User: The target is a bacterial VOC family protein: MACDRIDHIAIPVSDVAQAVSWYRQQFRCAVTYEDATWAMLEFANLRLAFVLPEQHPPHIAFRHPQAATFGPLKTHRDGTRSCYTSDIAGNVIEMLQDEPVN

The starting antibody Fv, numbered sequentially along each chain (H: heavy, L: light), is: VH: QVQLVQSGAEVRKPGASVTVSCKTSGYTFTKWFIVWVRQAPGQGLEWMGVINPKKGETYFAQKFKGRVTLTRDTSTSTVFMELSSLRSDDTAIYYCARTLGGADHRVDTLTFEFWGQGTLVTVSS VL: DIVMTQSPLSLPVTPGEAASISCRSSQSLESIGVKNALDWYLQKPGQSPQLLIYLASRRATGVPHRFSGSGSGTEFTLKISRVEAEDVGVYYCMQSFDNPTFGQGTKVEIK

The predicted pose of the binder on its target:
């Protein structure tokens, strides 16, 4: 039985461009998205996102086959569908709807 | 440098249609949204709608649904706003603007970072 | 639609004095996944609006430090620490937590 997947980890930064530059200097990774307020880096085993905490909370995003059971899904600009909730300890998590296989 | 250059002033009679263009430069056209905002004489600002230029997807304020059409031409990096069934209270300056967050941003909020110069549309009989 | 209410609507100021503009939303501009979806724009006479503040408190590129924004939830404030002649115009708050809506505007002028 295959384990479920973590889609990404989002950590808080105060300046997205500065954080992207610093991580690219320290690590070999690809920048798959970046604007003034959000970025995504691709590592061999994980995607790492940067958020401005005054816009969007730090969180871990999971891919889930029944994400809608956690709340109404929103379709985001990038086409993904997800909702945000808290785990039992109060950490913010994102439940991304697993994409159907064609 | 990011620039949004709009077409010139228009005069129309009630019942007609008008199209305003917004030519963009200085960035990758398909990676950011373009919004439209209008301002009647002596009045405040009113958001009309948004277009994702990559796929042409649009979303409009309820007030304008059925009367406004947003389209784009990716080969010229230009967005077009058409307003139909014009009324005298559609007399306004129409602005295009580019968002601060990119089209693939995970948060759905909009901030209007760069603005066109505005296009006066006058509707009079 | 979320209604944005600004006060005052008219704000005559003396150069060098501080100015403060408030903006109130009809509902909270926060959810678990979205915070501070509140911007401030300045429209100088005869010009297009320009972005001053986004995310309630972040200055846009090139905006002088005399402009500052604060607030959360339903109440937001723009402050100008020392008003200059070039600051005249109409200031608008705008929320984009839902379909974007603007406040009525605050006309700042030199008295």
């Amino acid at each position: 039985m295959a384990c479920d997947r973590i889609d990404h980890i989002a950590i808080p930064v105060s300046d997205v461009a500065q954080a992207v530059s610093w991580y690219r200097q320290q690590f070999r990774c690809a920048v798959t998205y970046e604007d003034a307020t959000w970025a995504m880096l691709e590592f061999a085993n994980l995607r790492l996102a940067f958020v401005l905490p005054e816009q969007h909370p730090p969180h871990i995003a999971f891919r889930h086959p029944q994400a809608a059971t956690f709340g109404p899904l929103k379709t985001h600009r990038d086409g993904t569908r997800s909702c945000y909730t808290s785990d039992i300890a109060g950490n913010v998590i994102e439940m991304l709807q697993d994409e159907p296989v064609n | 440098q990011v620039q949004l250059v709009q077409s010139g002033a228009e005069v129309r009679k009630p019942g007609a249609s008008v199209t305003v263009s917004c030519k963009t430069s200085g960035y990758t056209f398909t990676k950011w949204f373009i919004v439209w905002v209008r301002q009647a004489p002596g009045q405040g600002l009113e958001w009309m709608g948004v277009i994702n230029p990559k796929k042409g997807e649009t979303y409009f304020a309820q007030k304008f649904k059925g009367r406004v059409t947003l389209t784009r031409d990716t080969s010229t990096s230009t967005v077009f706003m058409e307003l139909s069934s014009l009324r005298s209270d559609d007399t306004a300056i129409y602005y295009c603007a580019r968002t601060l967050g990119g089209a693939d941003h995970r948060v759905d909020t909009l901030t209007f970072e760069f603005w066109g110069q505005g296009t006066l549309v006058t509707v009079s009989s | 639609d979320i209604v944005m209410t600004q006060s005052p609507l008219s704000l005559p100021v003396t150069p060098g004095e501080a100015a403060s503009i408030s903006c109130r939303s009809s509902q909270s501009l926060e959810s678990i996944g979205v915070k501070n979806a509140l911007d401030w724009y300045l429209q100088k006479p005869g010009q297009s609006p320009q972005l001053l503040i986004y995310l309630a408190s972040r200055r846009a590129t090139g905006v002088p430090h005399r402009f500052s924004g604060s607030g959360s939830g339903t109440e937001f404030t723009l402050k100008i620490s020392r008003v200059e002649a070039e600051d005249v115009g109409v200031y608008y708050c705008m929320q984009s937590f839902d379909n974007p809506t603007f406040g009525q505007g605050t006309k700042v002028e030199i008295k």

Reply: Every structure and binding effect here is computed, not measured.

User: Is complex formation favoured or disfavoured by L:Val34Tyr + L:Asn36Asp + L:Leu55Tyr?

Reply: Strongly disfavoured, the model predicts. The tyrosines add hydrogen bonds to target His76 and Gln55, but CDR-L1's L:Asp36 loses asparagine's bond to the target Glu54 backbone and may repel that acid. The starting antibody remains the working design.

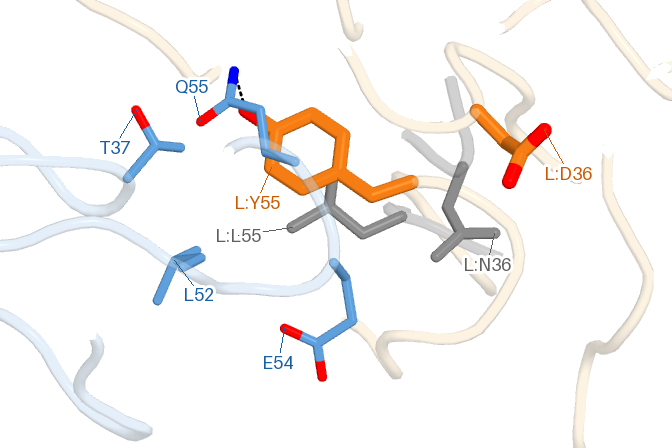
L:Leu55Tyr and L:Asn36Asp near target Glu54 and Gln55, with old side chains gray, new ones orange and target residues blue. Here and below, any dashes link polar atoms that lie close in one sampled model; the text counts only contacts that most of the models share.

User: What verdict would you give H:His105Tyr + H:Thr109Val?

Reply: Very unfavourable in prediction. In CDR-H3, H:His105 hydrogen-bonds to target Thr37 and lies against Trp38, while H:Thr109's backbone binds target Arg77. Neither replacement can be placed reliably, so the cause is uncertain.

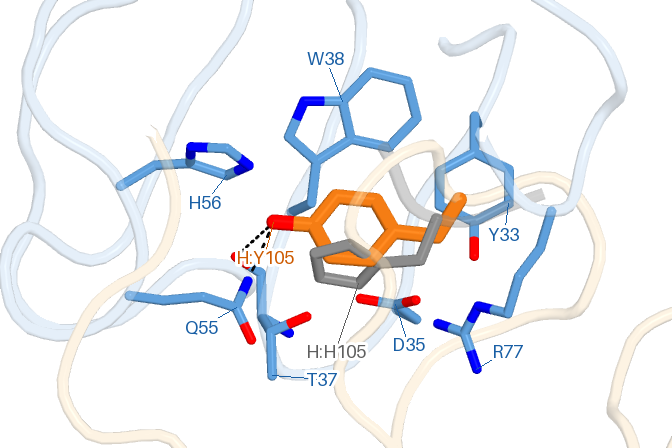
H:His105Tyr near target Asp35, Thr37 and Trp38.

User: Is H:Phe33Tyr + H:Asp104Gly + L:Lys35Arg likely to make the binder stickier?

Reply: Yes, it is predicted stickier and becomes the working design. L:Arg35 keeps lysine's backbone pairing with target Gln55, adding a bond to the Pro53 backbone and contact with Glu54 and Pro57. H:Tyr33 still rests on target Arg77, and H:Gly104 removes an acid beside target Asp78, possibly easing repulsion.

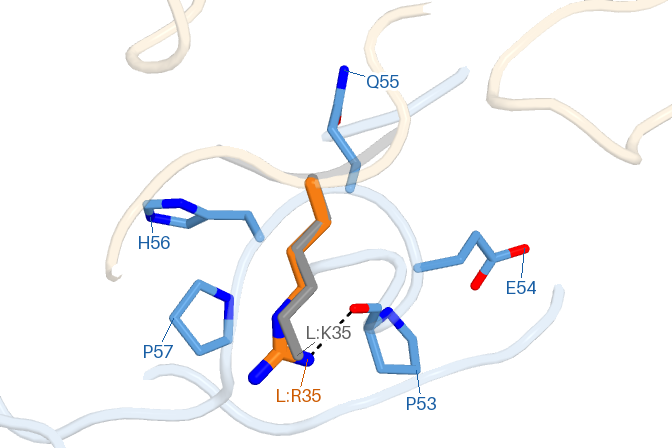
L:Lys35Arg along target Pro53 to Pro57.

User: Should I expect H:Tyr33Glu + H:Gly104Val + L:Arg35His to leave binding intact, or change it?

Reply: Expect a large change for the worse. H:Glu33 gains a salt bridge with target Arg77 and H:Val104 meets target Tyr33, but the shorter L:His35 loses target Pro53, Glu54 and Pro57, which may outweigh those gains.

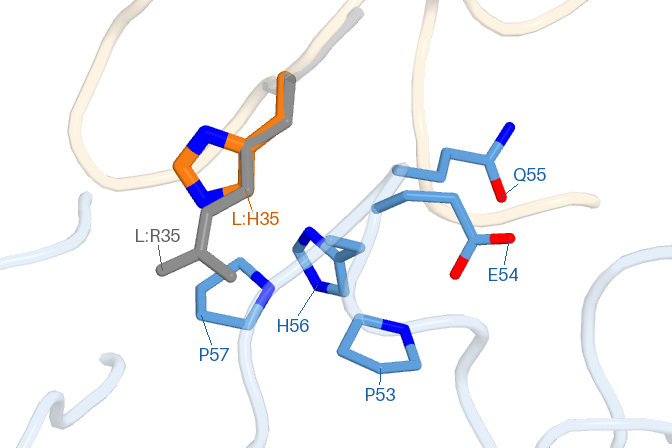
L:Arg35His beside target Pro53, Gln55 and His56.

User: Is the complex favoured by H:His105Asn + H:Val107Ser + L:Gly33Glu?

Reply: Favoured, by prediction, making this the working design. H:Asn105 keeps histidine's bond to target Thr37 and adds one to Asp35. H:Ser107 hydrogen-bonds to target Gln55, which valine only leaned on, and L:Glu33 adds a salt bridge with target Lys74. Any of these polar matches could contribute.

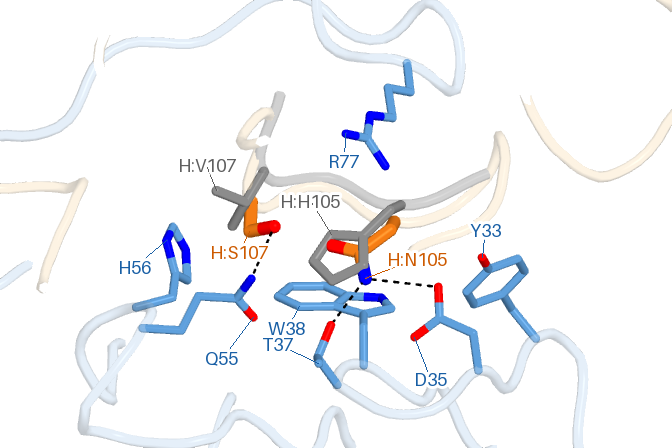
H:His105Asn and H:Val107Ser near target Asp35, Thr37 and Gln55.

User: What is your verdict on H:Gly101Pro + L:Glu33Lys?

Reply: Unfavourable; predicted binding falls sharply. L:Lys33 turns attraction to target Lys74 into likely repulsion. H:Pro101 touches target Arg77 but loses glycine's backbone bond to it.

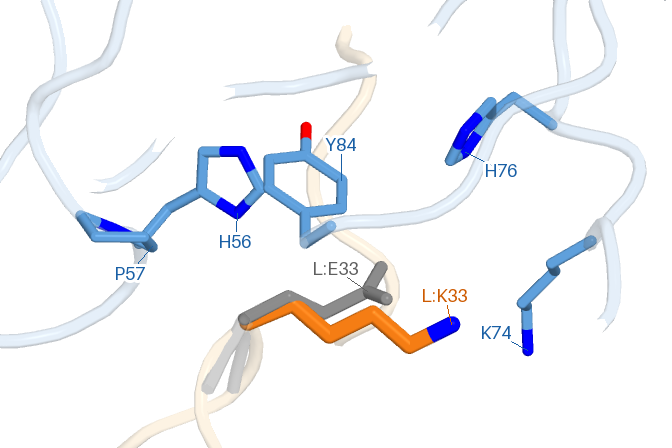
L:Glu33Lys beside target Lys74 and Tyr84.

User: Would H:Arg106Ser + L:Arg58Ser make it stickier?

Reply: No, likely less sticky in the model. H:Arg106 forms salt bridges with target Asp78 and Glu94, and CDR-L2's L:Arg58 with target Glu54. Short, neutral serines lose these, leaving only H:Ser106 against target Trp38.

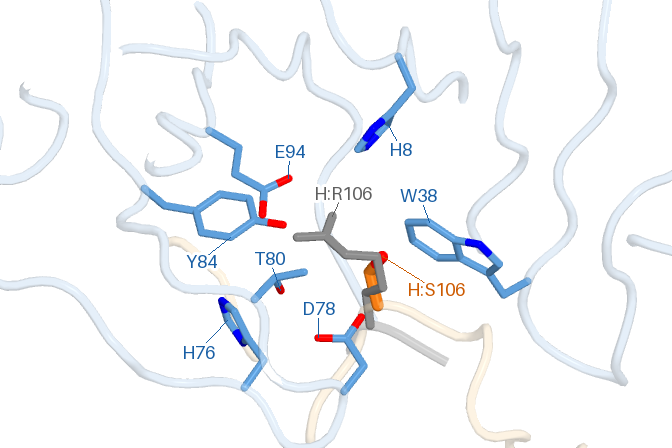
H:Arg106Ser near target Trp38, Asp78 and Glu94.

User: Does H:Thr109Gln + L:Val34Tyr + L:Asn36Tyr leave binding intact?

Reply: It is predicted to weaken it. H:Gln109 preserves threonine's bonds and L:Tyr34 gains one to target Lys74. However, L:Tyr36 loses the bond to target Glu54's backbone, and L:Arg35 loses its bond to target Pro53, suggesting this loop accommodates the rings poorly.

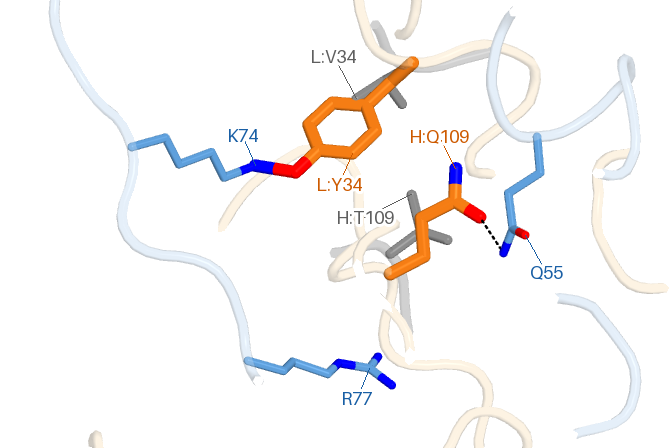
H:Thr109Gln and L:Val34Tyr near target Gln55, Lys74 and Arg77.

User: Is complex formation favoured or disfavoured by H:Ser107Asn + L:Arg58Asp?

Reply: Heavily disfavoured in the model. H:Asn107 loses serine's bond to target Gln55. L:Asp58 picks up a bond there but abandons target Ser14, Leu52 and Glu54, plausibly because an acid suits Glu54 poorly.

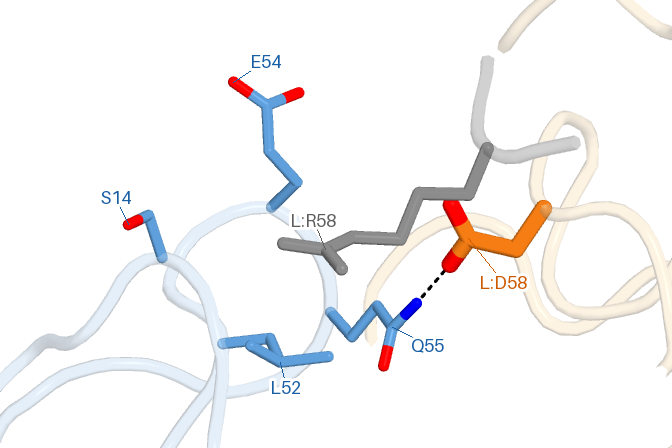
L:Arg58Asp near target Ser14, Glu54 and Gln55.

User: How would you judge H:Arg106Val + H:Leu110Phe + L:Asn36Arg?

Reply: Unfavourable; computed binding goes down. H:Phe110 gains contact with target Arg77, but H:Val106 cannot pair with target Asp78 and Glu94. L:Arg36 only grazes target Glu54 despite its opposite charge, losing asparagine's bond.

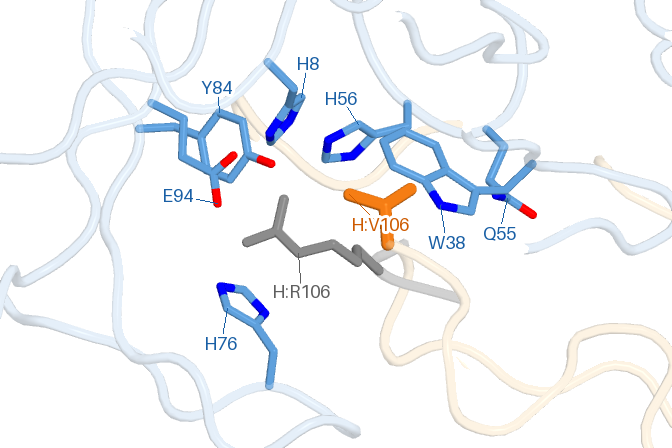
H:Arg106Val near target Trp38, His56 and Glu94.

User: Is H:Gly102Leu + L:Ile32Leu + L:Arg35Lys likely to be stickier?

Reply: No, it is predicted far less sticky. H:Leu102 keeps glycine's backbone bond to target Asp35 but loses those to Tyr33 and Arg77, while L:Lys35 gives up arginine's wider reach. L:Leu32 retains isoleucine's contacts, so seems a less likely cause.

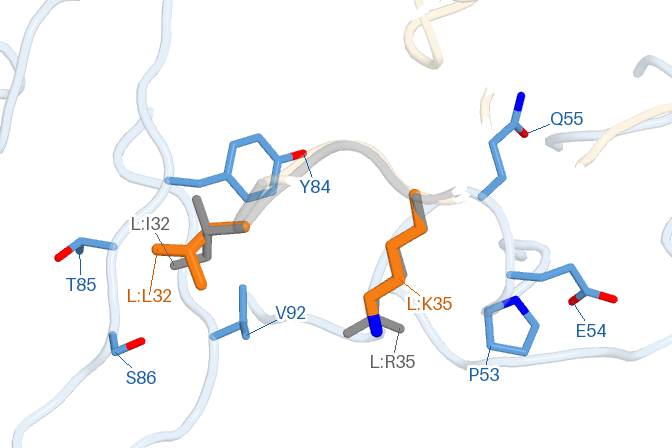
L:Ile32Leu and L:Arg35Lys near target Tyr84, Val92 and Gln55.

User: Should I expect H:Thr109Ala + L:Ile32Ala to change binding?

Reply: Yes, expect it to worsen. H:Ala109 lacks the hydroxyl that bonded to target Gln55. L:Ala32 seems too small to cover target Tyr84, Thr85 and Val92, the largely hydrophobic strand surface where isoleucine sits.

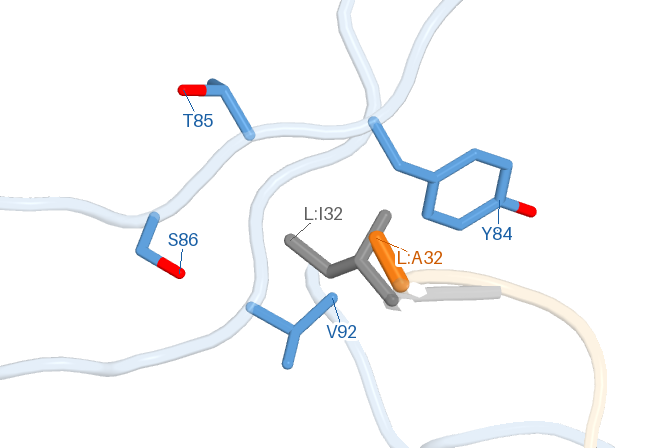
L:Ile32Ala near target Tyr84, Thr85 and Val92.

User: Is the complex favoured by H:Trp32Tyr + H:Gly101Gln?

Reply: Favoured, the model predicts, and this mutant becomes the working design. In CDR-H1, H:Tyr32 settles against target Asp35, which tryptophan only brushed, and neighbouring H:Lys31 gains a bond to target Glu34's backbone. H:Gln101 trades a backbone bond with target Arg77 for a bond to Gln55. Either mutation could be responsible.

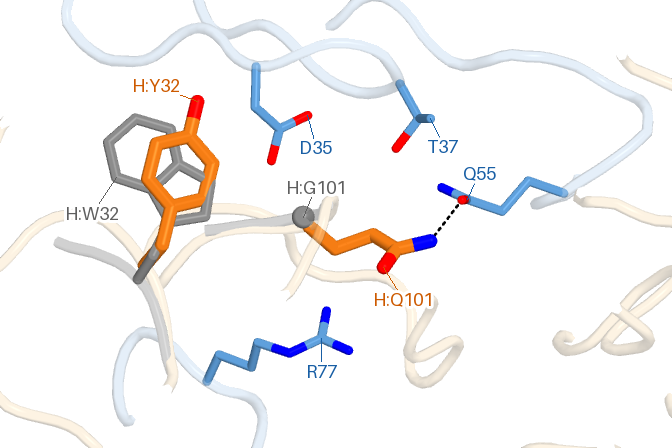
H:Gly101Gln and H:Trp32Tyr near target Asp35, Gln55 and Arg77.

User: What verdict would you give H:Leu100Lys + H:Asn105Tyr + H:Leu110Glu?

Reply: Unfavourable, with a large predicted drop. H:Lys100 adds contact with target Thr37 and H:Glu110 pairs with target Arg77. But H:Tyr105 loses asparagine's hydrogen bonds and keeps only target Trp38, suggesting the ring is too bulky here.

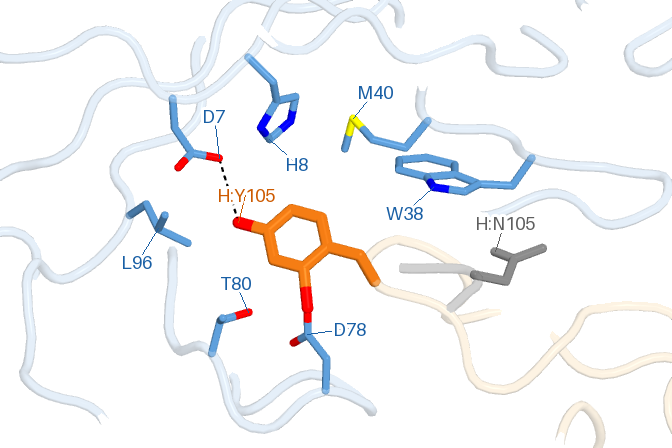
H:Asn105Tyr near target Trp38 and Met40, with the old binder laid onto the new pose.

User: Would H:Gly102Pro + H:Ser107Val make it stickier?

Reply: No, much less sticky by prediction. H:Pro102 loses glycine's backbone bonds to target Tyr33 and Asp35, perhaps because proline restricts the loop and lacks an amide hydrogen. H:Val107 still touches target Gln55 but has no hydroxyl to offer it.

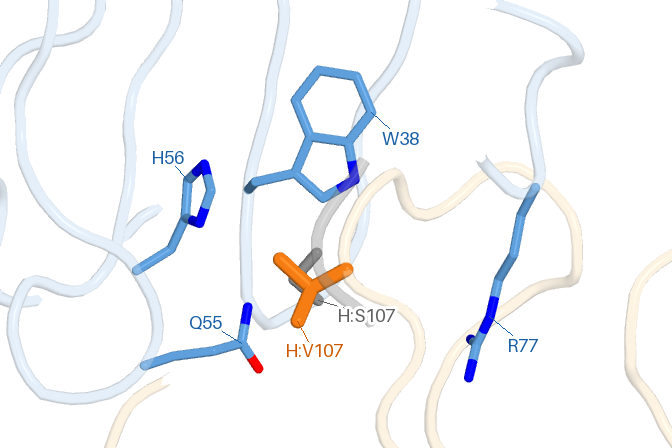
H:Ser107Val near target Gln55 and His56.

User: Does H:Gly102Glu + H:Leu110Tyr + L:Ile32Val leave binding intact, or change it?

Reply: It changes modelled binding greatly for the worse. H:Glu102 keeps the backbone bonds but puts an acid against target Glu34 and Asp35, probably causing repulsion. L:Val32 loses target Thr85 and Val92, while H:Tyr110 gains contact with target Arg77.

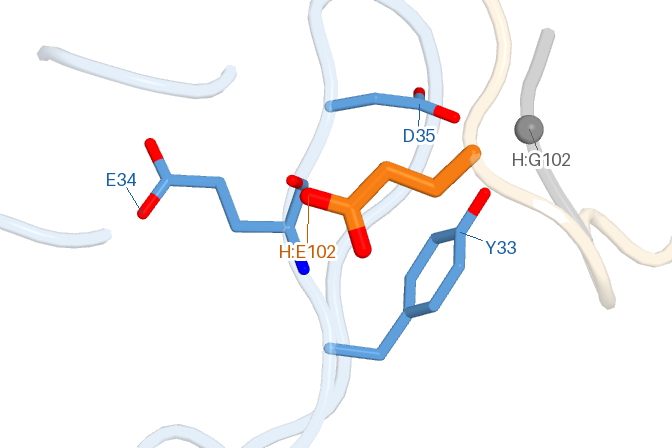
H:Gly102Glu beside target Tyr33, Glu34 and Asp35.

User: Is complex formation favoured or disfavoured by H:Leu100Thr + L:Glu33Lys?

Reply: Strongly disfavoured in prediction. The smaller H:Thr100 loses leucine's snug contact with target Ala36, and L:Lys33 again replaces the salt bridge to target Lys74 with like charges.

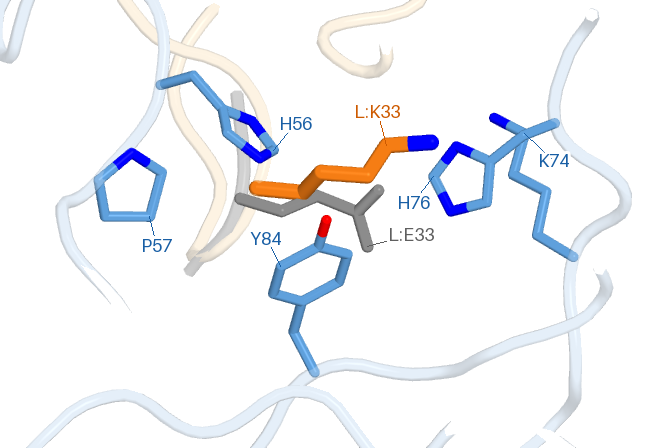
L:Glu33Lys near target His56, Lys74 and Tyr84.

User: Which design is best overall?

Reply: The working design, carrying H:Trp32Tyr + H:Phe33Tyr + H:Gly101Gln + H:Asp104Gly + H:His105Asn + H:Val107Ser + L:Gly33Glu + L:Lys35Arg. It is predicted to bind far better than the start, with a confidently modelled interface: VH: QVQLVQSGAEVRKPGASVTVSCKTSGYTFTKYYIVWVRQAPGQGLEWMGVINPKKGETYFAQKFKGRVTLTRDTSTSTVFMELSSLRSDDTAIYYCARTLQGAGNRSDTLTFEFWGQGTLVTVSS VL: DIVMTQSPLSLPVTPGEAASISCRSSQSLESIEVRNALDWYLQKPGQSPQLLIYLASRRATGVPHRFSGSGSGTEFTLKISRVEAEDVGVYYCMQSFDNPTFGQGTKVEIK

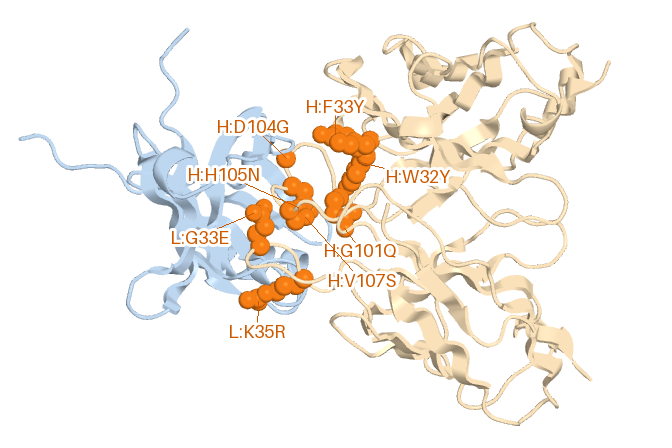
The final complex, with the target pale blue, the binder pale orange and side chains that differ from the start as orange spheres.

User: What does this target want from a binder?

Reply: Mutations always come in groups here, so each preference is an inference. The predictions favour matched charges: H:Arg106 for target Asp78 and Glu94, L:Arg58 for target Glu54, and L:Glu33 for target Lys74.

They favour compact polar side chains in CDR-H3, with H:Asn105 at target Asp35 and Thr37, and H:Ser107 and H:Thr109 at target Gln55, alongside a flexible H:Gly102. L:Arg35 and L:Asn36 hold the backbone of the target's Pro53 to Gln55 loop. Sizeable aliphatic residues suit L:32, on target Tyr84 and Val92, and H:100, on target Ala36.

They disfavour tyrosine at H:105, replacing H:Gly102 or L:Asn36, shrinking L:Ile32, and like charges facing each other. A new salt bridge to target Arg77 is not enough to rescue a mutant that loses established contacts elsewhere.